Shaping a minibinder for the strand edge of a tail protein

An aspartate, negatively charged and able to accept hydrogen bonds, sits near one end of a β-strand on our target, a tail protein from metagenomes. Against this strand lies an 80-residue minibinder. All structures here are computer models, and every effect on binding is predicted by scoring them, not measured.

Target sequence: MAIGLESRNCVDYATLAVSSTAVGLDSASPTLTAGHTVKRAIITVETDSVRFRMDGTDPTGSEGQLLYKDDVLDFTDANYESVLKAIKFIRVTTDAALKIHYLD

Starting binder: MSAMLIIYSPRSIRFLVRDEDGKPVYIVLPQDGSPLEPAPVPGSGMSAEERRAVLEAFRSSPAALERLVRRRDEFRRARQ

This is the structural model for those sequences.
Amino acid sequence: MAIGLESRNCVDYATLAVSSTAVGLDSASPTLTAGHTVKRAIITVETDSVRFRMDGTDPTGSEGQLLYKDDVLDFTDANYESVLKAIKFIRVTTDAALKIHYLD
Amino acid sequence: MSAMLIIYSPRSIRFLVRDEDGKPVYIVLPQDGSPLEPAPVPGSGMSAEERRAVLEAFRSSPAALERLVRRRDEFRRARQ
């Protein structure tokens, strides 16, 4: 039985400013922390490069995975909620922004 | 072997997979037609040899490659 084959509802949207201090998604989005079921998250990097870590350690300008402006992260597994709560971002050079869509 | 994260960039697509110990590695699909390559995930502790082994396991899984290509095509359509 296939239910909701075209139903990819955006259940929340957020903009996260990324500056000199490592920031997480759950500090900016009540949907992620409010127990809402999120099956997919799509994140676009804007303005400038950022670094991120998913292991619970804060990234720095030189430690973490590099993302360039216009890169798109697609978290595609419904069991990624714990990773989305742990992931942290920081700027590399100048302030950047993430545009985040949470889908069910 | 399934992906938890896909990173779309103009030059490549990075497909995050985990080995049997749960250590993450990227499988990189270059947009220019170059062969798949492994890439490190900071903090994973995985050696270059271990990353190559994960790539070979990924290559032997037709379902995993098909899933990556389908996600790429969906992403490209959404941008048009």

The aspartate is target Asp71. The binder's first strand pairs with the target's, making backbone hydrogen bonds from Met4, Ile6 and Tyr8 to target Thr76, Asp74 and Val72, respectively. Each step mutates the parent sequence, meaning the best binder so far.

We begin in the binder's second helix with p.Glu74Leu and p.Phe75Asn. Glu74 has no stable contact, while Phe75 rests against target Val72. The pair is predicted to be tolerated, with no gain, so the parent stays. Neither new residue engages the target, suggesting that the ring's contact is dispensable. Elsewhere, binder Ala3 gains a hydrogen bond to target Thr76, and binder Arg14 one to the backbone of target Leu66.

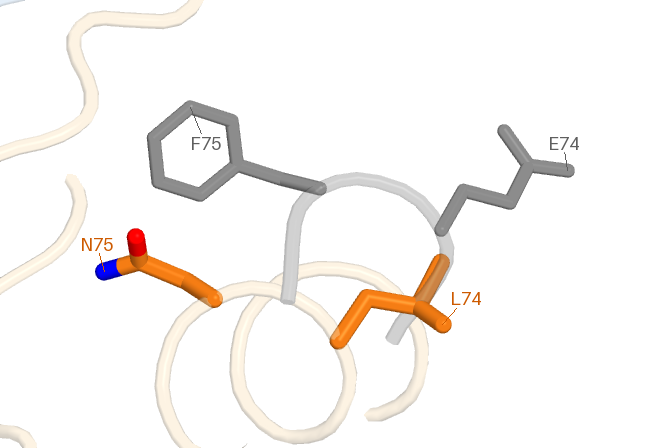
The sites of p.Glu74Leu and p.Phe75Asn, with no target residue near enough to draw; close-ups show old side chains in gray, new ones in orange and target residues in blue. Here and below, any dashes link polar atoms that lie close in one sampled model; the description keeps to bonds found in a majority of the models.

Next, p.Arg14Leu replaces a second-strand arginine that forms a salt bridge with target Asp71. It is predicted to diminish binding and is dropped. The model cannot place this binder reliably, plausibly because leucine offers the carboxylate neither charge nor hydrogen bonds.

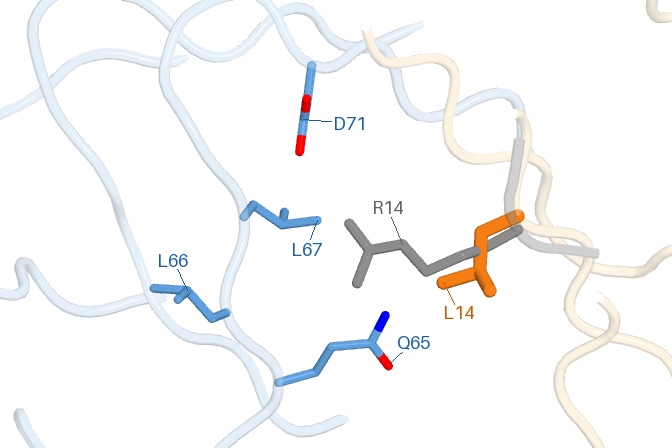
p.Arg14Leu beside target Gln65, Leu66, Leu67 and Asp71.

The mutations p.Met4Tyr and p.Arg14Ile alter that same arginine and a methionine whose backbone bonds to target Thr76 and Tyr80. The calculation disfavors them, and the parent stands. Docking is again uncertain. Losing the salt bridge could suffice to explain this, so the tyrosine cannot be judged separately.

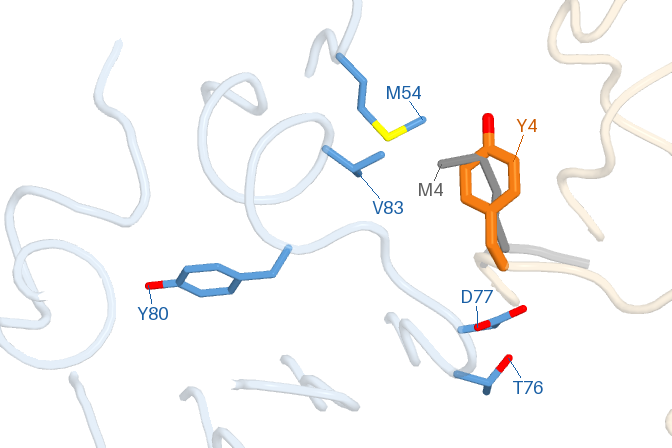
p.Met4Tyr with target Met54, Thr76, Asp77, Tyr80 and Val83.

Now p.Met4Arg comes with p.Ile7Phe and p.Val41Gln. Met4 helps pair the strands, Ile7 nestles against target Phe52 and Leu67, and Val41 grazes target Gln65. The variant is inferior by the score and is set aside. No dependable arrangement emerges; a ring might crowd Ile7's space, but any of the three could be responsible.

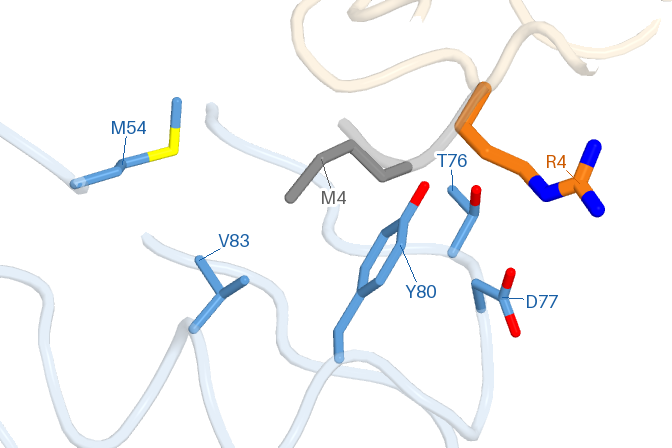
p.Met4Arg, overlaid on the parent's pose, near target Met54, Thr76, Asp77 and Tyr80.

In the loop after the first strand, p.Ser9Leu changes a serine hydrogen-bonded to target Asp71. This is predicted to be damaging and is not kept. The binder's position becomes uncertain, perhaps because a greasy side chain cannot replace a hydroxyl beside an acid.

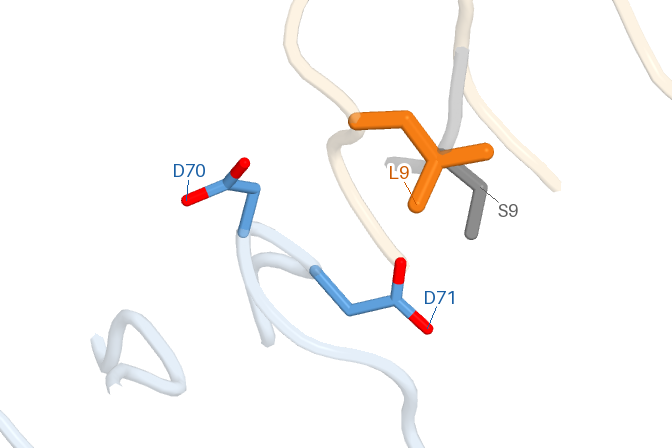
p.Ser9Leu beside target Asp70 and Asp71.

The mutations p.Ala3Val and p.Pro10Lys flank the first strand. Ala3 makes a backbone hydrogen bond to target Tyr80, and Pro10 brushes target Asp71. Together they are predicted to boost binding greatly, and both enter the parent sequence. Val3 bonds to target Thr76 instead, and binder Arg14 reaches the backbone of target Leu66. Similar bonds appeared in the first step without benefit, so they hardly explain the gain. Lys10 only skims Asp71, though its positive charge may suit this acidic patch. Neither mutation can be credited alone.

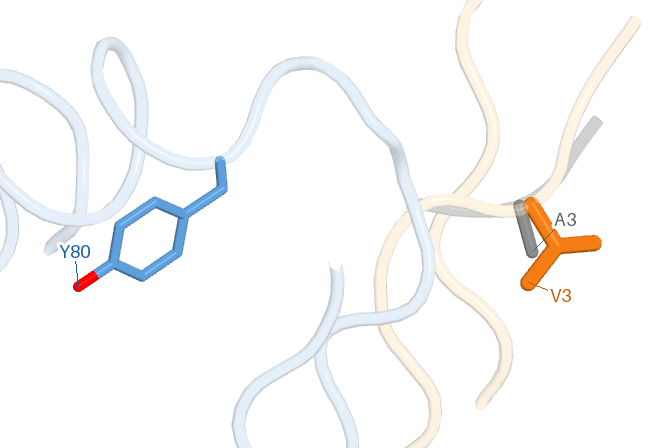
p.Ala3Val near target Tyr80.

Within the first strand come p.Leu5His, p.Ile6Asn and p.Ile7Asp. Leu5 lies against target Met54, Leu73 and Phe75, Ile6 pairs with target Asp74, and Ile7 meets target Phe52 and Leu67. The set is predicted to be severely damaging and is discarded. The model finds no trustworthy fit, probably because polar groups would give up water to face a hydrophobic surface.

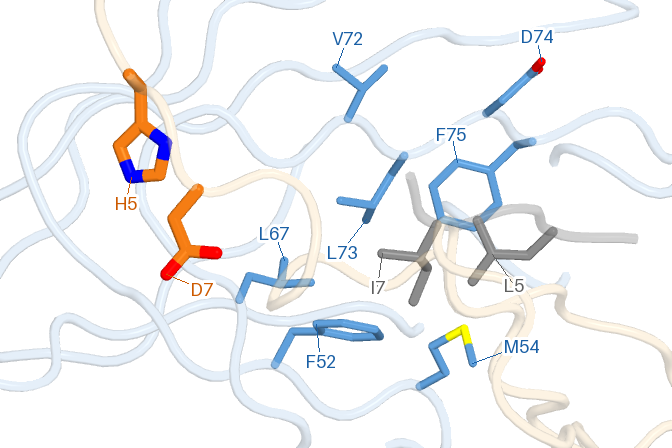
p.Leu5His and p.Ile7Asp, overlaid on the parent's pose, facing target Phe52, Met54, Leu67, Leu73 and Phe75.

On its own, p.Leu5Gly removes the side chain touching target Met54, Leu73 and Phe75. The score is essentially unchanged, and the parent keeps leucine. Glycine makes only glancing contacts, but binder Ile7 shifts from target Leu67 to Phe75, while binder Tyr26 and Val41 meet target Met54. These neighbors may compensate for the missing side chain.

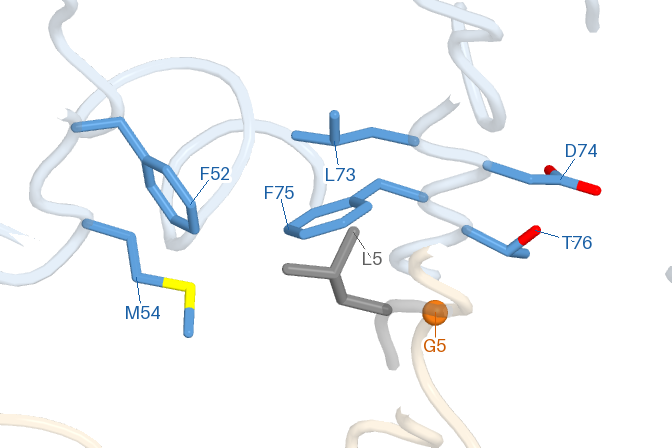
p.Leu5Gly with target Phe52, Met54, Leu73 and Phe75.

With p.Glu74Lys, a helix position lacking stable target contact reverses its charge. The change is predicted to be neutral and is not adopted. Lysine finds no partner either, which likely explains the indifference.

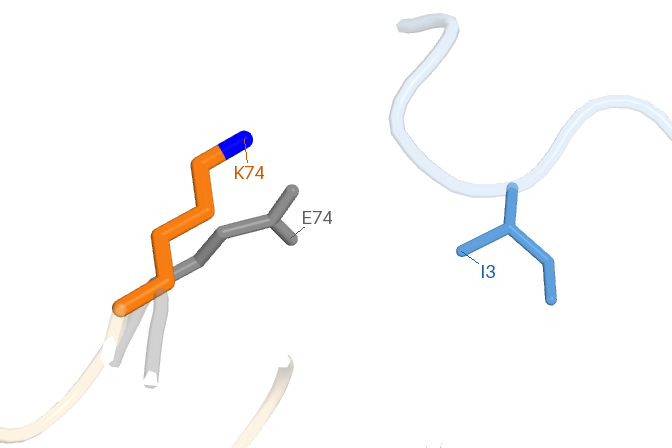
p.Glu74Lys with target Ile3.

The mutation p.Val41Gln now comes singly, at the loop residue that grazes target Gln65. It is strongly disfavored by the calculation, so valine stays. Glutamine holds no lasting contact. So small a loss does not explain the drop; valine may help shape the loop.

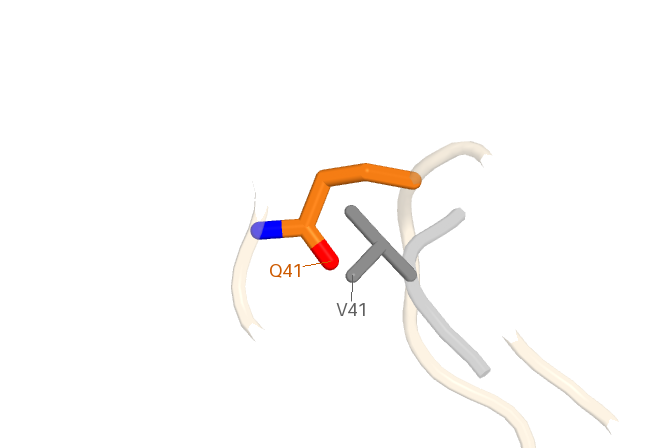
p.Val41Gln, with the parent overlaid on the variant's pose and no target residue near enough to draw.

In the second strand, p.Leu16Ile changes a residue resting on target Met54. It is predicted to diminish binding, and the parent is retained. Isoleucine merely brushes target Phe52, and binder Leu5 also leaves Met54 for Phe52, although binder Arg14 gains a bond to target Gln65. Branching nearer the backbone may make isoleucine a poorer fit against the methionine.

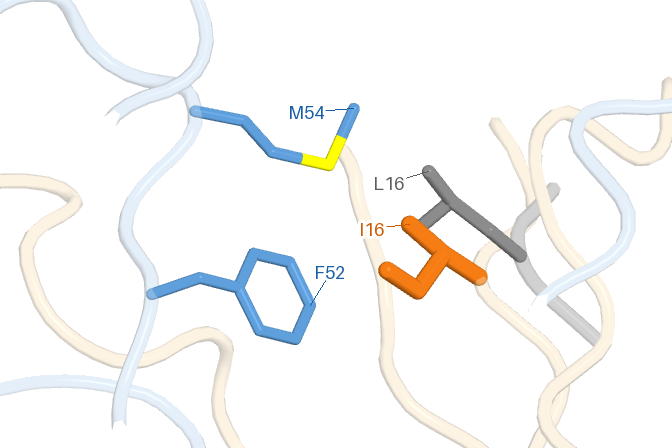
p.Leu16Ile beside target Phe52 and Met54.

With p.Ser9Ala we revisit the serine bonded to target Asp71. The variant is inferior by the score and is left behind. Alanine scarcely reaches the aspartate, and binder Arg14 loses its bond to target Leu66. Since small and large nonpolar replacements both fare worse, the hydroxyl is probably what matters.

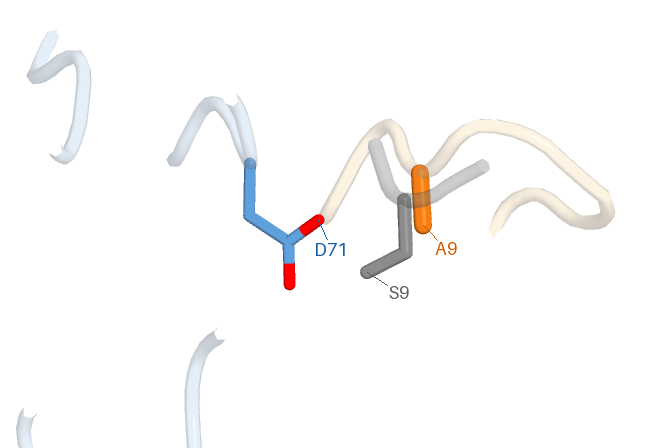
p.Ser9Ala beside target Asp71.

In the third strand, p.Tyr26Phe takes the hydroxyl off a ring lying against target Gln65. This is predicted to be advantageous and joins the parent sequence. The ring keeps its contact, binder Arg14 and the backbone of Pro40 gain hydrogen bonds to Gln65, and binder Pro42 meets target Arg53. Binder Arg71 also ends its close approach to the like-charged target Arg40. Shedding the hydroxyl may let the surfaces settle together better.

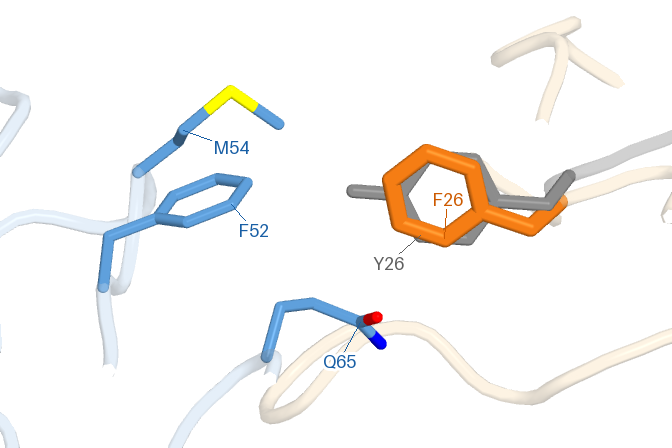
p.Tyr26Phe with target Phe52, Met54 and Gln65.

Next is p.Leu5Arg, at a leucine now touching target Phe52, Leu73, Asp74 and Phe75. It is predicted to diminish binding sharply and is rejected. No reliable complex is modelled. Given the glycine result, burying a long, charged side chain is a likelier problem than losing leucine.

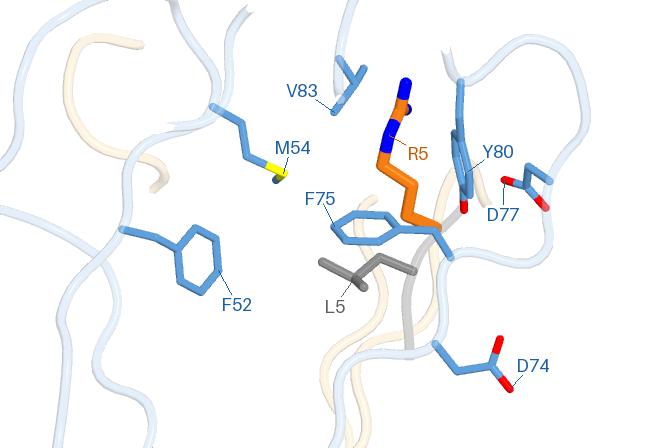
p.Leu5Arg among target Phe52, Met54, Asp74 and Phe75.

The pair p.Leu5Tyr and p.Lys10Gln changes that leucine and the lysine skimming target Asp71. It is far inferior by the score, leaving the parent in place. Tyrosine contacts target Phe52, Met54, Leu73 and Phe75, and glutamine still skims Asp71, but binder Val3 and Met4 lose backbone bonds to target Thr76. The ring may pry the strand end open, though the lost charge could also contribute.

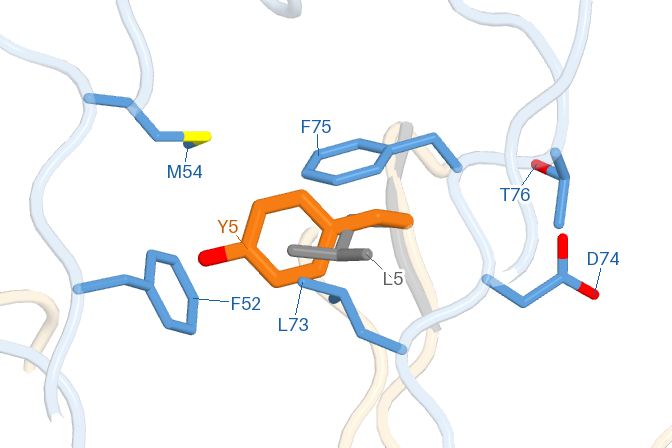
p.Leu5Tyr among target Phe52, Met54, Leu73, Phe75 and Thr76.

Then come p.Ile13Val, p.Pro42Glu and p.Ser61Asn. Only Pro42 has stable contacts, with target Arg53, Gly64 and Gln65. The calculation favors the trio, and all are carried forward. Glu42 forms a salt bridge with Arg53, despite lying near the like-charged target Asp55, while Val13 and Asn61 make no steady contact. The backbone of binder Val41 gains a bond to Gln65 as binder Arg14 loses its own. The salt bridge is a plausible cause, but is not tested alone.

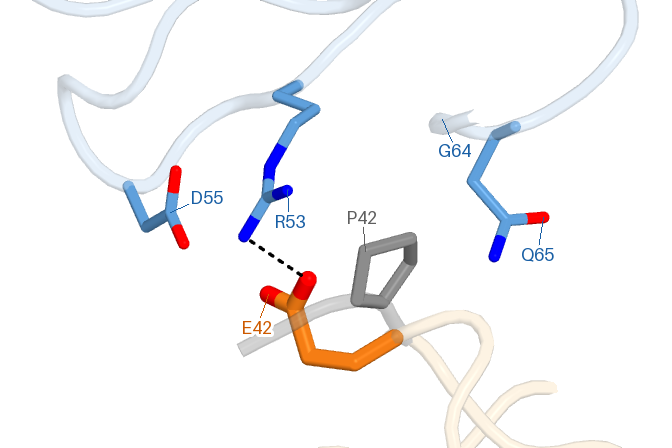
p.Pro42Glu with target Arg53, Asp55, Gly64 and Gln65.

The mutation p.Gln31Leu alters a loop residue with no stable target contact. It is predicted to boost binding and becomes part of the parent sequence. Leucine also stays clear of the target, yet binder Arg14 regains target Gln65 and binder Leu5 picks up contact with target Asp74. Any effect seems indirect, and the contacts leave its origin unclear.

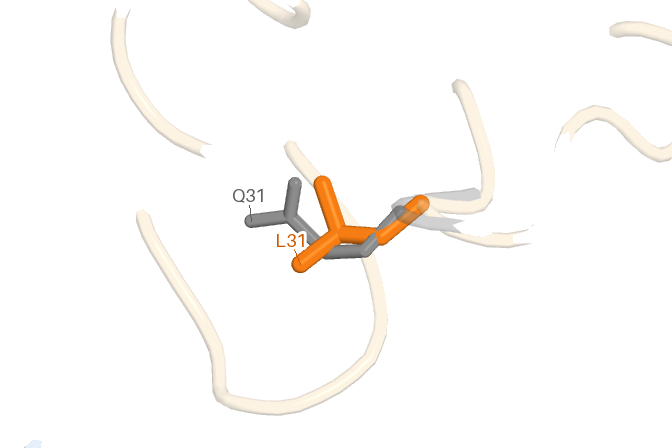
p.Gln31Leu, with no target residue near enough to draw.

Now p.Ile6Val accompanies p.Phe26Tyr and p.Glu42Ser. Ile6 pairs with target Asp74 and leans on Thr76, Phe26 lies against target Gln65, and Glu42 bridges to target Arg53. The combination is predicted to be damaging and is not kept. Valine retains the backbone pairing but loses Thr76, tyrosine still meets Gln65, and serine has no partner. The shorter side chains and the restored hydroxyl may each carry a cost.

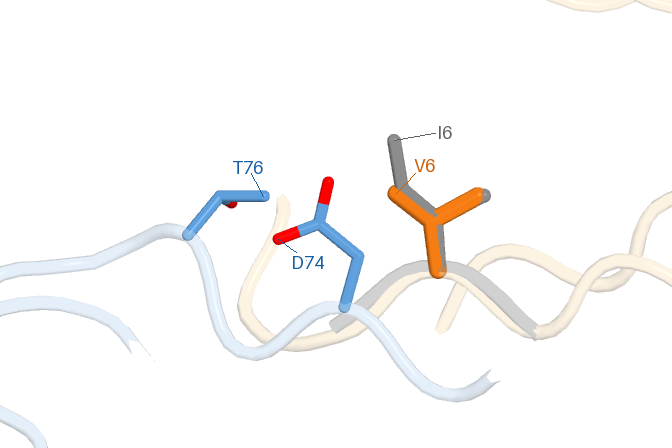
p.Ile6Val beside target Asp74 and Thr76.

The mutations p.Leu5Ile and p.Phe26Ile replace the leucine against target Leu73, Asp74 and Phe75 and the ring against target Gln65. They are heavily disfavored by the calculation, and the parent holds. Ile5 touches target Leu73, Phe75 and Val83, and Ile26 still meets Gln65, but the binder shifts. Its Pro40 and Val41 lose their bonds to Gln65, and its Arg71 again nears target Arg40. Shape appears to matter beyond hydrophobicity, though the two mutations cannot be separated.

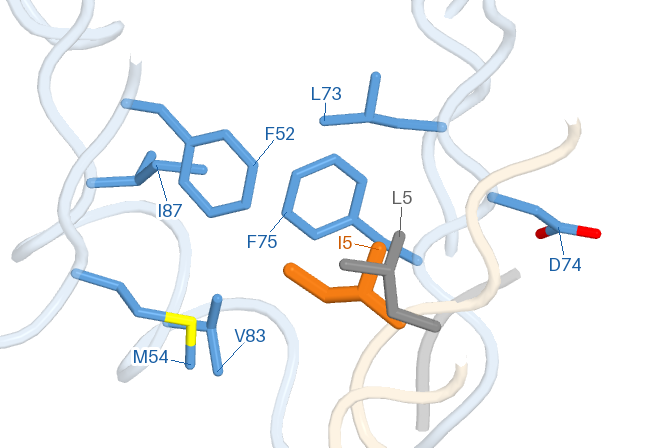
p.Leu5Ile among target Phe52, Met54, Leu73, Phe75 and Val83.

The best design overall carries p.Ala3Val, p.Pro10Lys, p.Ile13Val, p.Tyr26Phe, p.Gln31Leu, p.Pro42Glu and p.Ser61Asn. It is far superior to the start by the score, and its interface is modelled with confidence.

Final binder: MSVMLIIYSKRSVRFLVRDEDGKPVFIVLPLDGSPLEPAPVEGSGMSAEERRAVLEAFRSNPAALERLVRRRDEFRRARQ

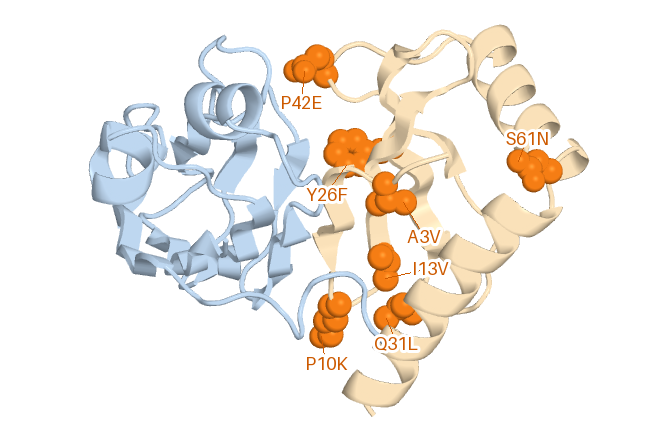
The final complex, with the target pale blue, the binder pale orange and side chains differing from the start as orange spheres.

For this target, the predictions favor a binder strand whose positions 4, 6 and 8 pair with target Thr76, Asp74 and Val72. The hydrophobic patch of target Phe52, Met54, Leu67, Leu73 and Phe75 suits the binder's nonpolar Leu5, Ile7 and Leu16. Position 5 tolerates glycine, but variants with charged, polar or aromatic residues there fare poorly, as does the one with isoleucine.

At target Asp71, the predictions favor a hydroxyl from binder Ser9 and a positive charge from Arg14, and disfavor nonpolar replacements for either. Around target Gln65, they prefer binder Phe26 to tyrosine and Val41 to glutamine, with the loop backbone supplying hydrogen bonds. Binder Glu42 opposite target Arg53, along with Val3 and Lys10, has support only in combination. Binder Leu31 is favored without steady contact, while the changes tried at helix positions 74 and 75 make little predicted difference.